The target is a type II toxin-antitoxin system RelE/ParE family toxin from Flavobacteriales, possibly one domain of it: MTYNLVILPQAQDEIHKAFEYYQHLSASALTNFDKQLEQVYHNLETNPFYQIRYKHLRAIPFKSFPFLVFFDVDQENYIIYIYSLFHTSQDPSKYPIR

The starting binder is an antibody Fv, with its heavy and light chains each numbered sequentially from the first residue shown: VH: QVQLEQSGAEVKKPGSSVKVSCKASGPISRSDYLSWVRQAPGQGLEWMGRIIPTFGTTNYAQKFQGRVTFTADKSTATSYMELRSLKSEDTAVYYCARFVFGDDFIGMDVWGLGTTVTVSS VL: DIVMTQSPLSLPVIPGEPASISCRSSQSLLDSDGKNYLDWYLQKPGQSPQLLIYLASNRASGVPDRFSGSGSGTDFTLTISRVEAEDVGVYYCLQNVYLSLSTFGGGTKLEIK

Every structure here is a model, and every effect on binding is judged by computer from the modelled interface; nothing has been measured.

### Trial 1: heavy G102->A

The first mutant carries the replacement G102->A in heavy CDR-H3, and its computed binding goes down. The starting design stays the best design so far. Neither glycine nor alanine can be assigned a contact, because the model does not settle on a trustworthy placement of the antibody in either case. Alanine adds only a methyl group, but it also removes some of glycine's backbone freedom, which may matter in this loop. The contacts can neither support nor exclude that inference.

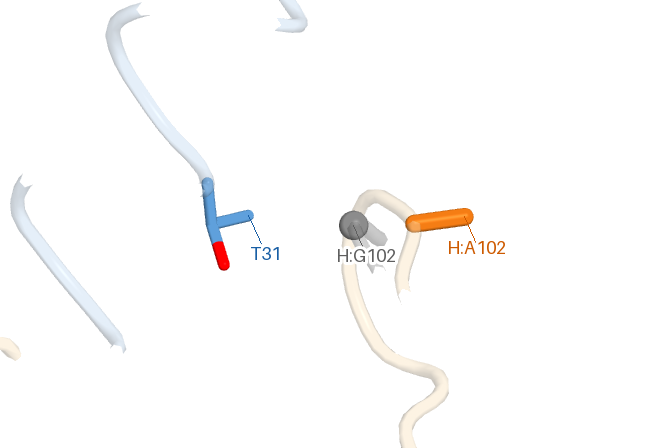
Heavy G102->A near target T31, with the old side chain in gray, the new one in orange and the target in blue. These views use one predicted model apiece and draw its polar contacts as dashes; the text counts only contacts that most of the models share.

### Trial 2: heavy R30->Q

The replacement R30->Q, in heavy CDR-H1, leaves predicted affinity about where it was, and the starting design is kept. Glutamine is polar like arginine but has no charge. Again the placement is too uncertain, before and after, to say what either side chain touches. The result therefore says little about whether a positive charge is useful here once the antibody is firmly docked.

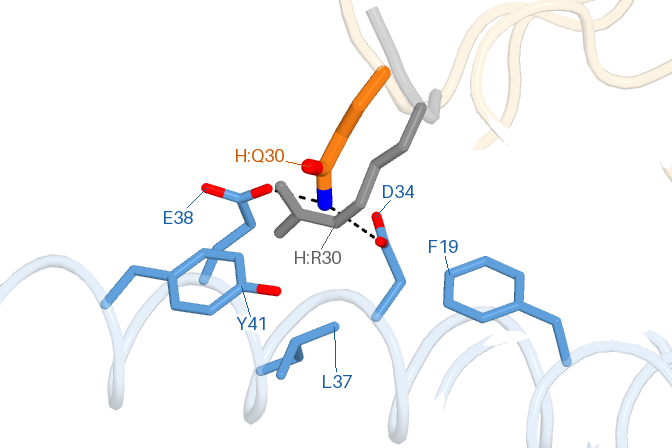
Heavy R30->Q, drawn with target residues F19, D34, L37, E38 and Y41.

### Trial 3: heavy S31->R

Next door in CDR-H1, the replacement S31->R makes the mutant rank better in the predictions, and it becomes the best design so far. The small, neutral S31 had no reliably modelled contact. In its place, R31 lies against target D34 and forms a salt bridge with it. The likely reason is charge: arginine is positive and aspartate negative, whereas serine could offer only polarity.

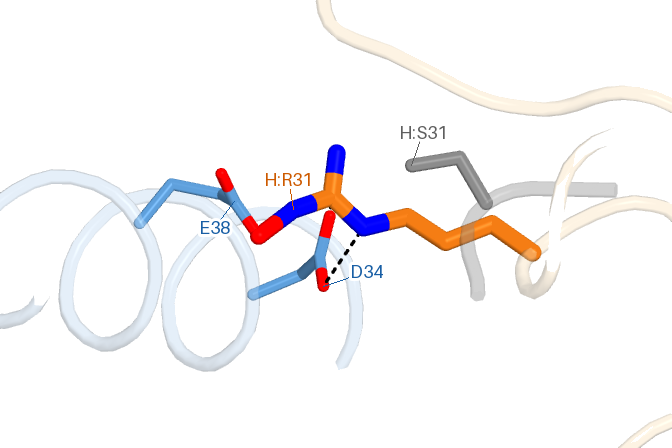
Heavy S31->R, with target residues D34 and E38.

### Trial 4: light Y98->V

With heavy R31 in place, the light chain receives the replacement Y98->V in CDR-L3. Computed binding is essentially unchanged, so the mutant is not carried forward. Y98 rests against target L25 and S26; the smaller V98 rests against H24 instead. Elsewhere, heavy D103 loses its packing against target K35. Tyrosine's ring and hydroxyl are both gone at little predicted cost, which suggests that this position tolerates a smaller hydrophobic side chain.

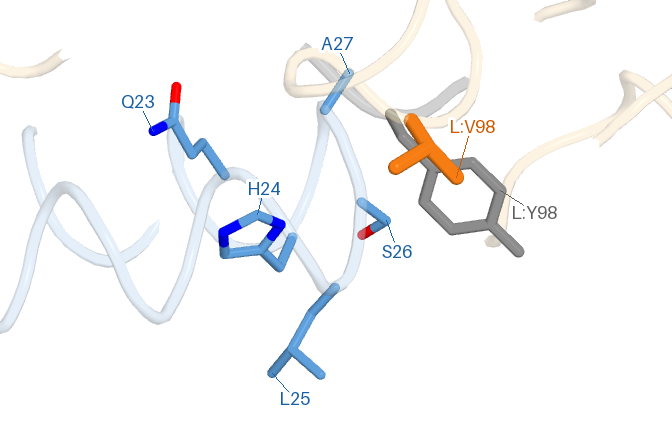
Light Y98->V, with target residues Q23, H24, L25, S26 and A27.

### Trial 5: heavy F101->V

This mutant has the replacement F101->V in heavy CDR-H3, and it ranks worse in the predictions. The best design so far remains the one with heavy R31. There, F101 packs against target L30 and T31. With V101 the model no longer gives a placement firm enough to assign contacts. Valine is also hydrophobic but considerably smaller than phenylalanine, so it may fill the space beside L30 and T31 less well.

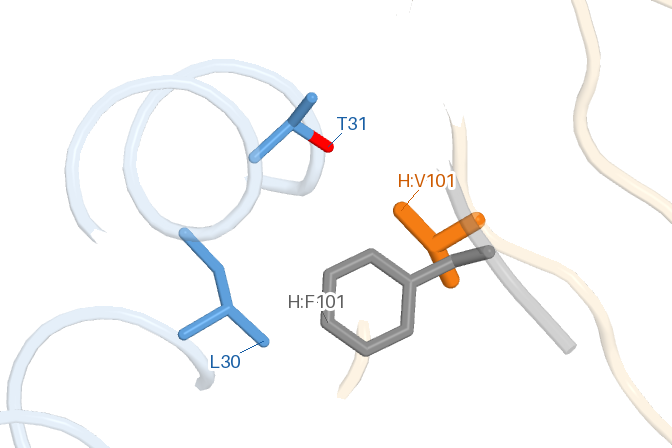
Heavy F101->V beside target L30 and T31.

### Trial 6: heavy F55->Y

In heavy CDR-H2, the replacement F55->Y raises predicted affinity by a large margin, and the mutant becomes the best design so far. F55 packs against target H16 alone. Y55 packs against I15, H16 and F19, and also hydrogen-bonds to Y41. The rest of the interface shifts too: heavy R30 now packs on target Y41 and forms a salt bridge with E45, while heavy I52 packs on F19. In exchange, the packing of heavy R31 on D34, F101 on L30 and D103 on K35 is lost. Tyrosine keeps the aromatic ring and adds a hydroxyl, which plausibly suits a site that is greasy but has a polar group within reach.

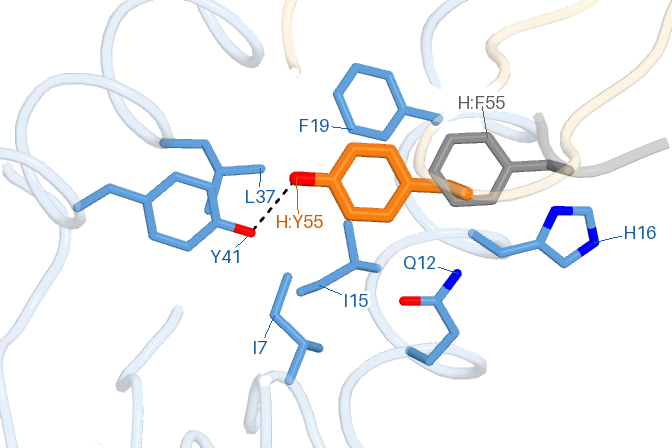
Heavy F55->Y, with target residues I7, Q12, I15, H16, F19, L37 and Y41.

### Trial 7: light S100->H

The replacement S100->H, in light CDR-L3, gives a mutant with about the same computed binding, so the design with heavy Y55 is retained. The side chain of S100 hydrogen-bonds to the backbone of target Q23, and the residue packs on Q23 and H24. H100 keeps only the packing on H24. Heavy F101 regains contact with target L30, while light Y98 loses contact with L25. These gains and losses may roughly offset each other.

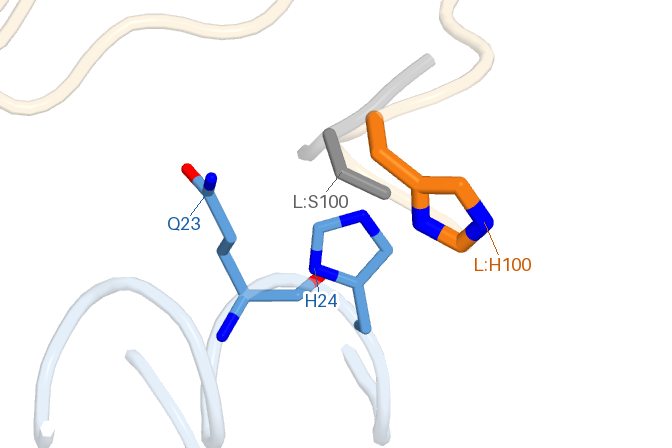
Light S100->H, with target residues Q23 and H24.

### Trial 8: heavy R30->L with light S32->F

Two replacements are made together here, R30->L in heavy CDR-H1 and S32->F in light CDR-L1, and predicted affinity decreases sharply. The mutant is set aside. In the best design so far, heavy R30 bridges to target E38 and E45 and packs on Y41; L30 holds no lasting contact with the target. Light S32 hydrogen-bonds to target S28, whereas F32 packs on S28 and A29.

Heavy T54 also loses its backbone hydrogen bond to target Q12. Some contacts appear: heavy F101 packs on L30, heavy D103 bridges to K35, and light L99 pairs backbone to backbone with Q23. They do not rescue the ranking. Leucine cannot replace arginine's charge, a plausible contributor, but this mutant alone cannot divide the loss between its two changes.

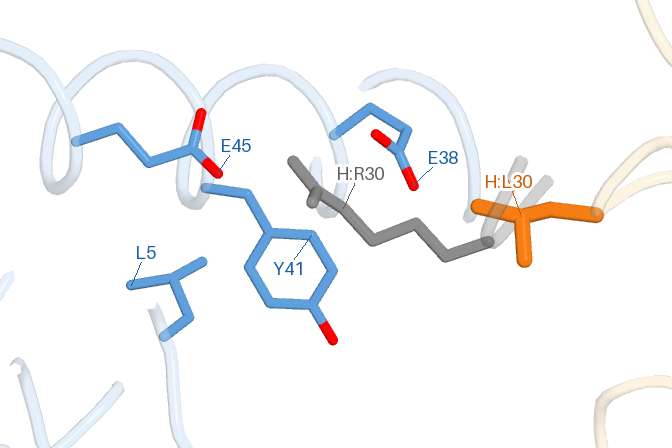
The heavy R30->L part of the mutant, with target residues L5, E38, Y41 and E45.

### Trial 9: heavy F101->I with light Y98->V

This mutant combines F101->I in heavy CDR-H3 with Y98->V in light CDR-L3. It ranks better in the predictions, and both replacements are carried forward in the new best design so far. Heavy F101 packs on target D34 beforehand; I101 packs on L30 and T31. Light Y98 packs on L25 and S26, while V98 makes only slight contact with Q23, H24, L25 and A27.

Heavy Y33 gains a hydrogen bond to target D34, and heavy D103 a salt bridge with K35. Isoleucine is hydrophobic and larger than valine, which may help it reach L30 and T31. Even so, the improvement belongs to the pair, since neither change is tested alone in this background.

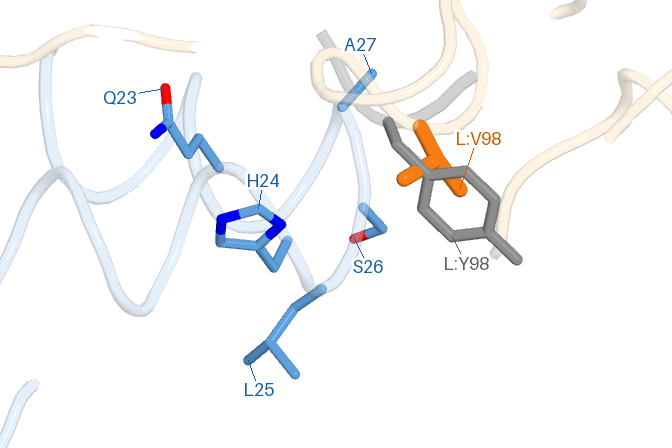
The light Y98->V part of the mutant, with target residues Q23, H24, L25, S26 and A27.

### Trial 10: heavy T58->I

In heavy CDR-H2, the replacement T58->I sends computed binding down, and the best design so far is unchanged. The backbone of T58 hydrogen-bonds to target Q23. With I58 that bond is absent, leaving only slight contact with E20 and Q23. Because the lost bond does not come from the threonine side chain, the effect is probably indirect: a bulkier, purely hydrophobic side chain may shift the loop.

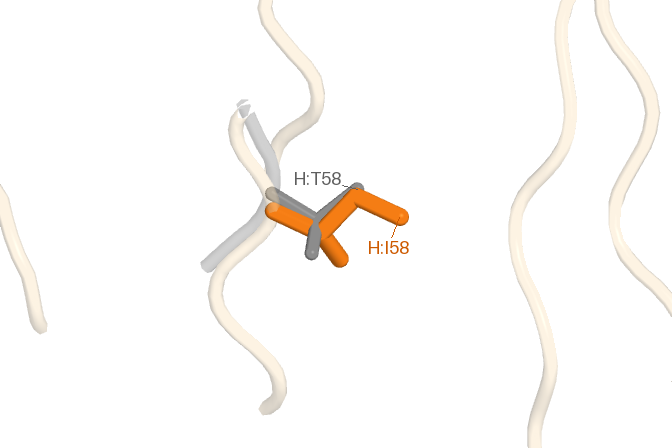
Heavy T58->I, where no target residue is close enough to be drawn.

### Trial 11: heavy R30->M

Here R30->M is the only replacement, again in heavy CDR-H1, and the mutant ranks far worse in the predictions. It is not kept. R30 forms salt bridges with target E38 and E45 and packs on Y41, but M30 holds no lasting contact. The backbone hydrogen bond from heavy T58 to target Q23 disappears as well. Methionine is long and flexible but uncharged, so the likeliest loss is the positive charge facing two glutamates.

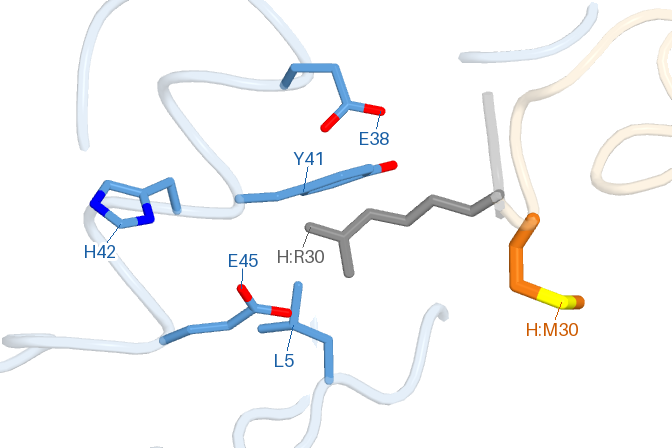
Heavy R30->M, with target residues L5, E38, Y41, H42 and E45.

### Trial 12: heavy Y55->Q with light Y37->W

Two replacements come together, Y55->Q in heavy CDR-H2 and Y37->W in light CDR-L1, and computed binding goes down steeply. The best design so far stands. Heavy Y55 packs on target I15, H16 and F19 and hydrogen-bonds to Y41; Q55 keeps only the packing on F19. Light W37 packs on A27, just as Y37 does.

Three hydrogen bonds also vanish: heavy Y33 to D34, the heavy T54 backbone to Q12, and light D31 to the backbone of S28. Light D33 gains one to N32. Glutamine has no aromatic ring to fill the greasy site, which may explain part of the drop, though the tryptophan's share is unknown.

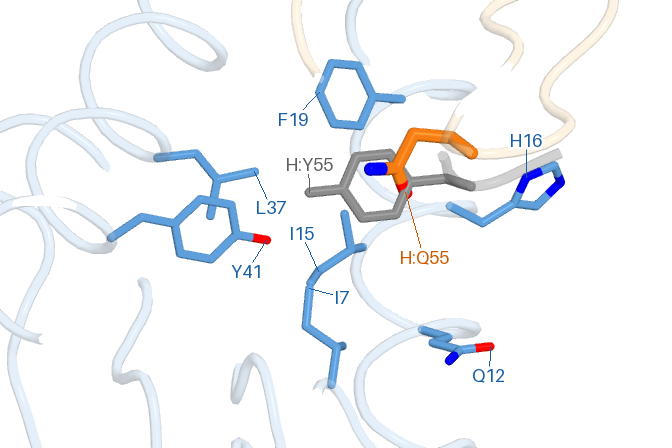
The heavy Y55->Q part of the mutant, with target residues I7, Q12, I15, H16, F19, L37 and Y41.

### Trial 13: light Y37->Q

The replacement Y37->Q, alone in light CDR-L1, decreases predicted affinity, and the mutant is dropped. Both Y37 and Q37 pack on target A27, so the direct contact does not explain the result. Around it, light S32 loses its hydrogen bond to S28, and light S100 its backbone pairing with Q23. Against that, heavy R30 packs on E38, heavy I101 packs on D34, and light D33 hydrogen-bonds to N32. Losing the aromatic ring may loosen the light chain's fit, but the mixed contacts leave this uncertain.

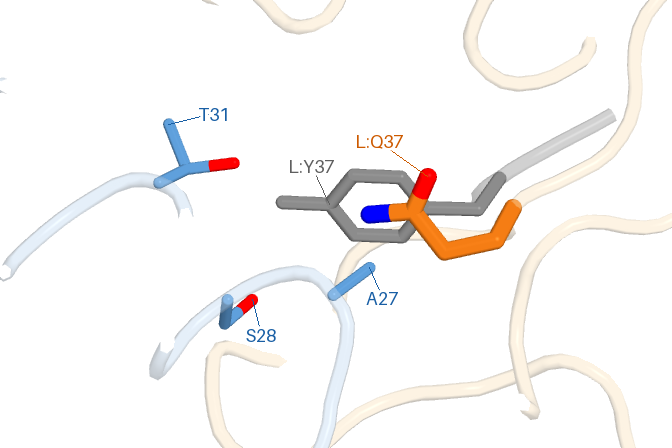
Light Y37->Q, with target residues A27, S28 and T31.

### Trial 14: heavy D103->Y

With D103->Y in heavy CDR-H3, the mutant ranks worse in the predictions and the best design so far is retained. D103 both packs on target K35 and forms a salt bridge with it. Y103 still packs there, but the salt bridge is gone. The simplest inference is that a negative charge suits this lysine better than a neutral aromatic ring.

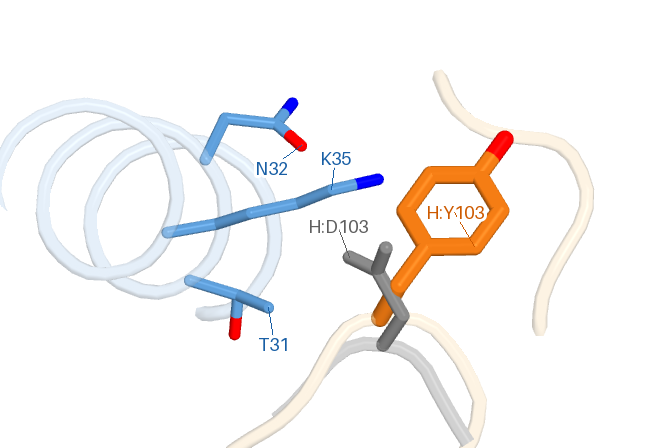
Heavy D103->Y, with target residues T31, N32 and K35.

### Trial 15: heavy R31->Y

The replacement R31->Y, in heavy CDR-H1, causes a large drop in computed binding, so it is not carried forward. R31 forms a salt bridge with target D34 and packs on E38. Y31 packs on E38 and Y41 but has no bond to D34. Extra packing apparently does not make up for the missing positive charge.

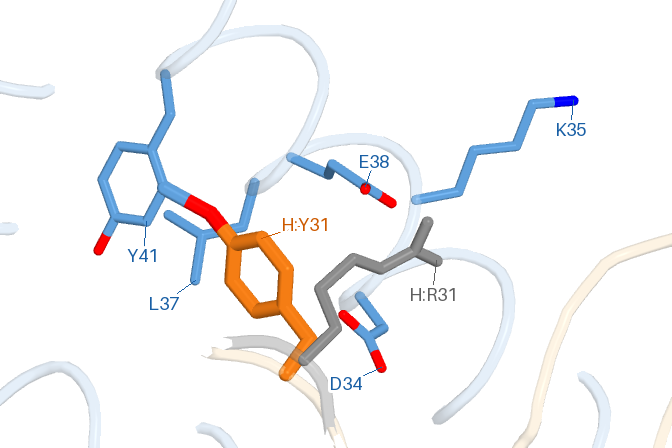
Heavy R31->Y, with target residues D34, K35, L37, E38 and Y41.

### The final design

The best design overall is the mutant from trial 9. It carries heavy S31->R, F55->Y and F101->I with light Y98->V, and its predicted affinity is far above that of the starting design: VH: QVQLEQSGAEVKKPGSSVKVSCKASGPISRRDYLSWVRQAPGQGLEWMGRIIPTYGTTNYAQKFQGRVTFTADKSTATSYMELRSLKSEDTAVYYCARFVIGDDFIGMDVWGLGTTVTVSS VL: DIVMTQSPLSLPVIPGEPASISCRSSQSLLDSDGKNYLDWYLQKPGQSPQLLIYLASNRASGVPDRFSGSGSGTDFTLTISRVEAEDVGVYYCLQNVVLSLSTFGGGTKLEIK

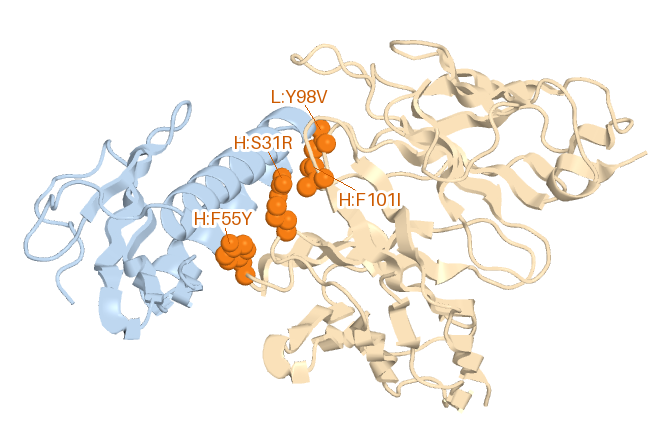
The whole final complex, with the target in pale blue, the binder in pale orange and the side chains that differ from the start as orange spheres.

### What this target wants from a binder

The predictions favor positive charge in CDR-H1, facing the target's acidic residues. Arginine at heavy 31 pairs with D34, and both serine and tyrosine rank below it. Arginine at heavy 30 pairs with E38 and E45. Methionine there is costly by itself, and leucine fares badly alongside a second change; glutamine looks neutral only in the starting design, where the docking is uncertain.

In CDR-H2, heavy 55 favors tyrosine, which packs among I15, H16 and F19 and bonds to Y41. Phenylalanine ranks well below it; glutamine does badly too, though only in a paired test. Threonine is best left at heavy 58, where isoleucine coincides with loss of the backbone bond to Q23.

In CDR-H3, heavy 103 should stay negative to meet K35, and heavy 102 should stay glycine, for reasons the contacts do not reveal. Heavy 101 wants a hydrophobic side chain of sufficient size against L30 and T31: valine falls short, while isoleucine succeeds in combination with light V98.

The light chain appears more forgiving in CDR-L3, where Y98->V and S100->H each change little alone. In CDR-L1, tyrosine at light 37 is preferred to glutamine, while tryptophan at 37 and phenylalanine at 32 remain unresolved because each is tested only with another change. Above all, the predictions advise against giving up the charges that meet D34, E38, E45 and K35, or the aromatic ring at heavy 55.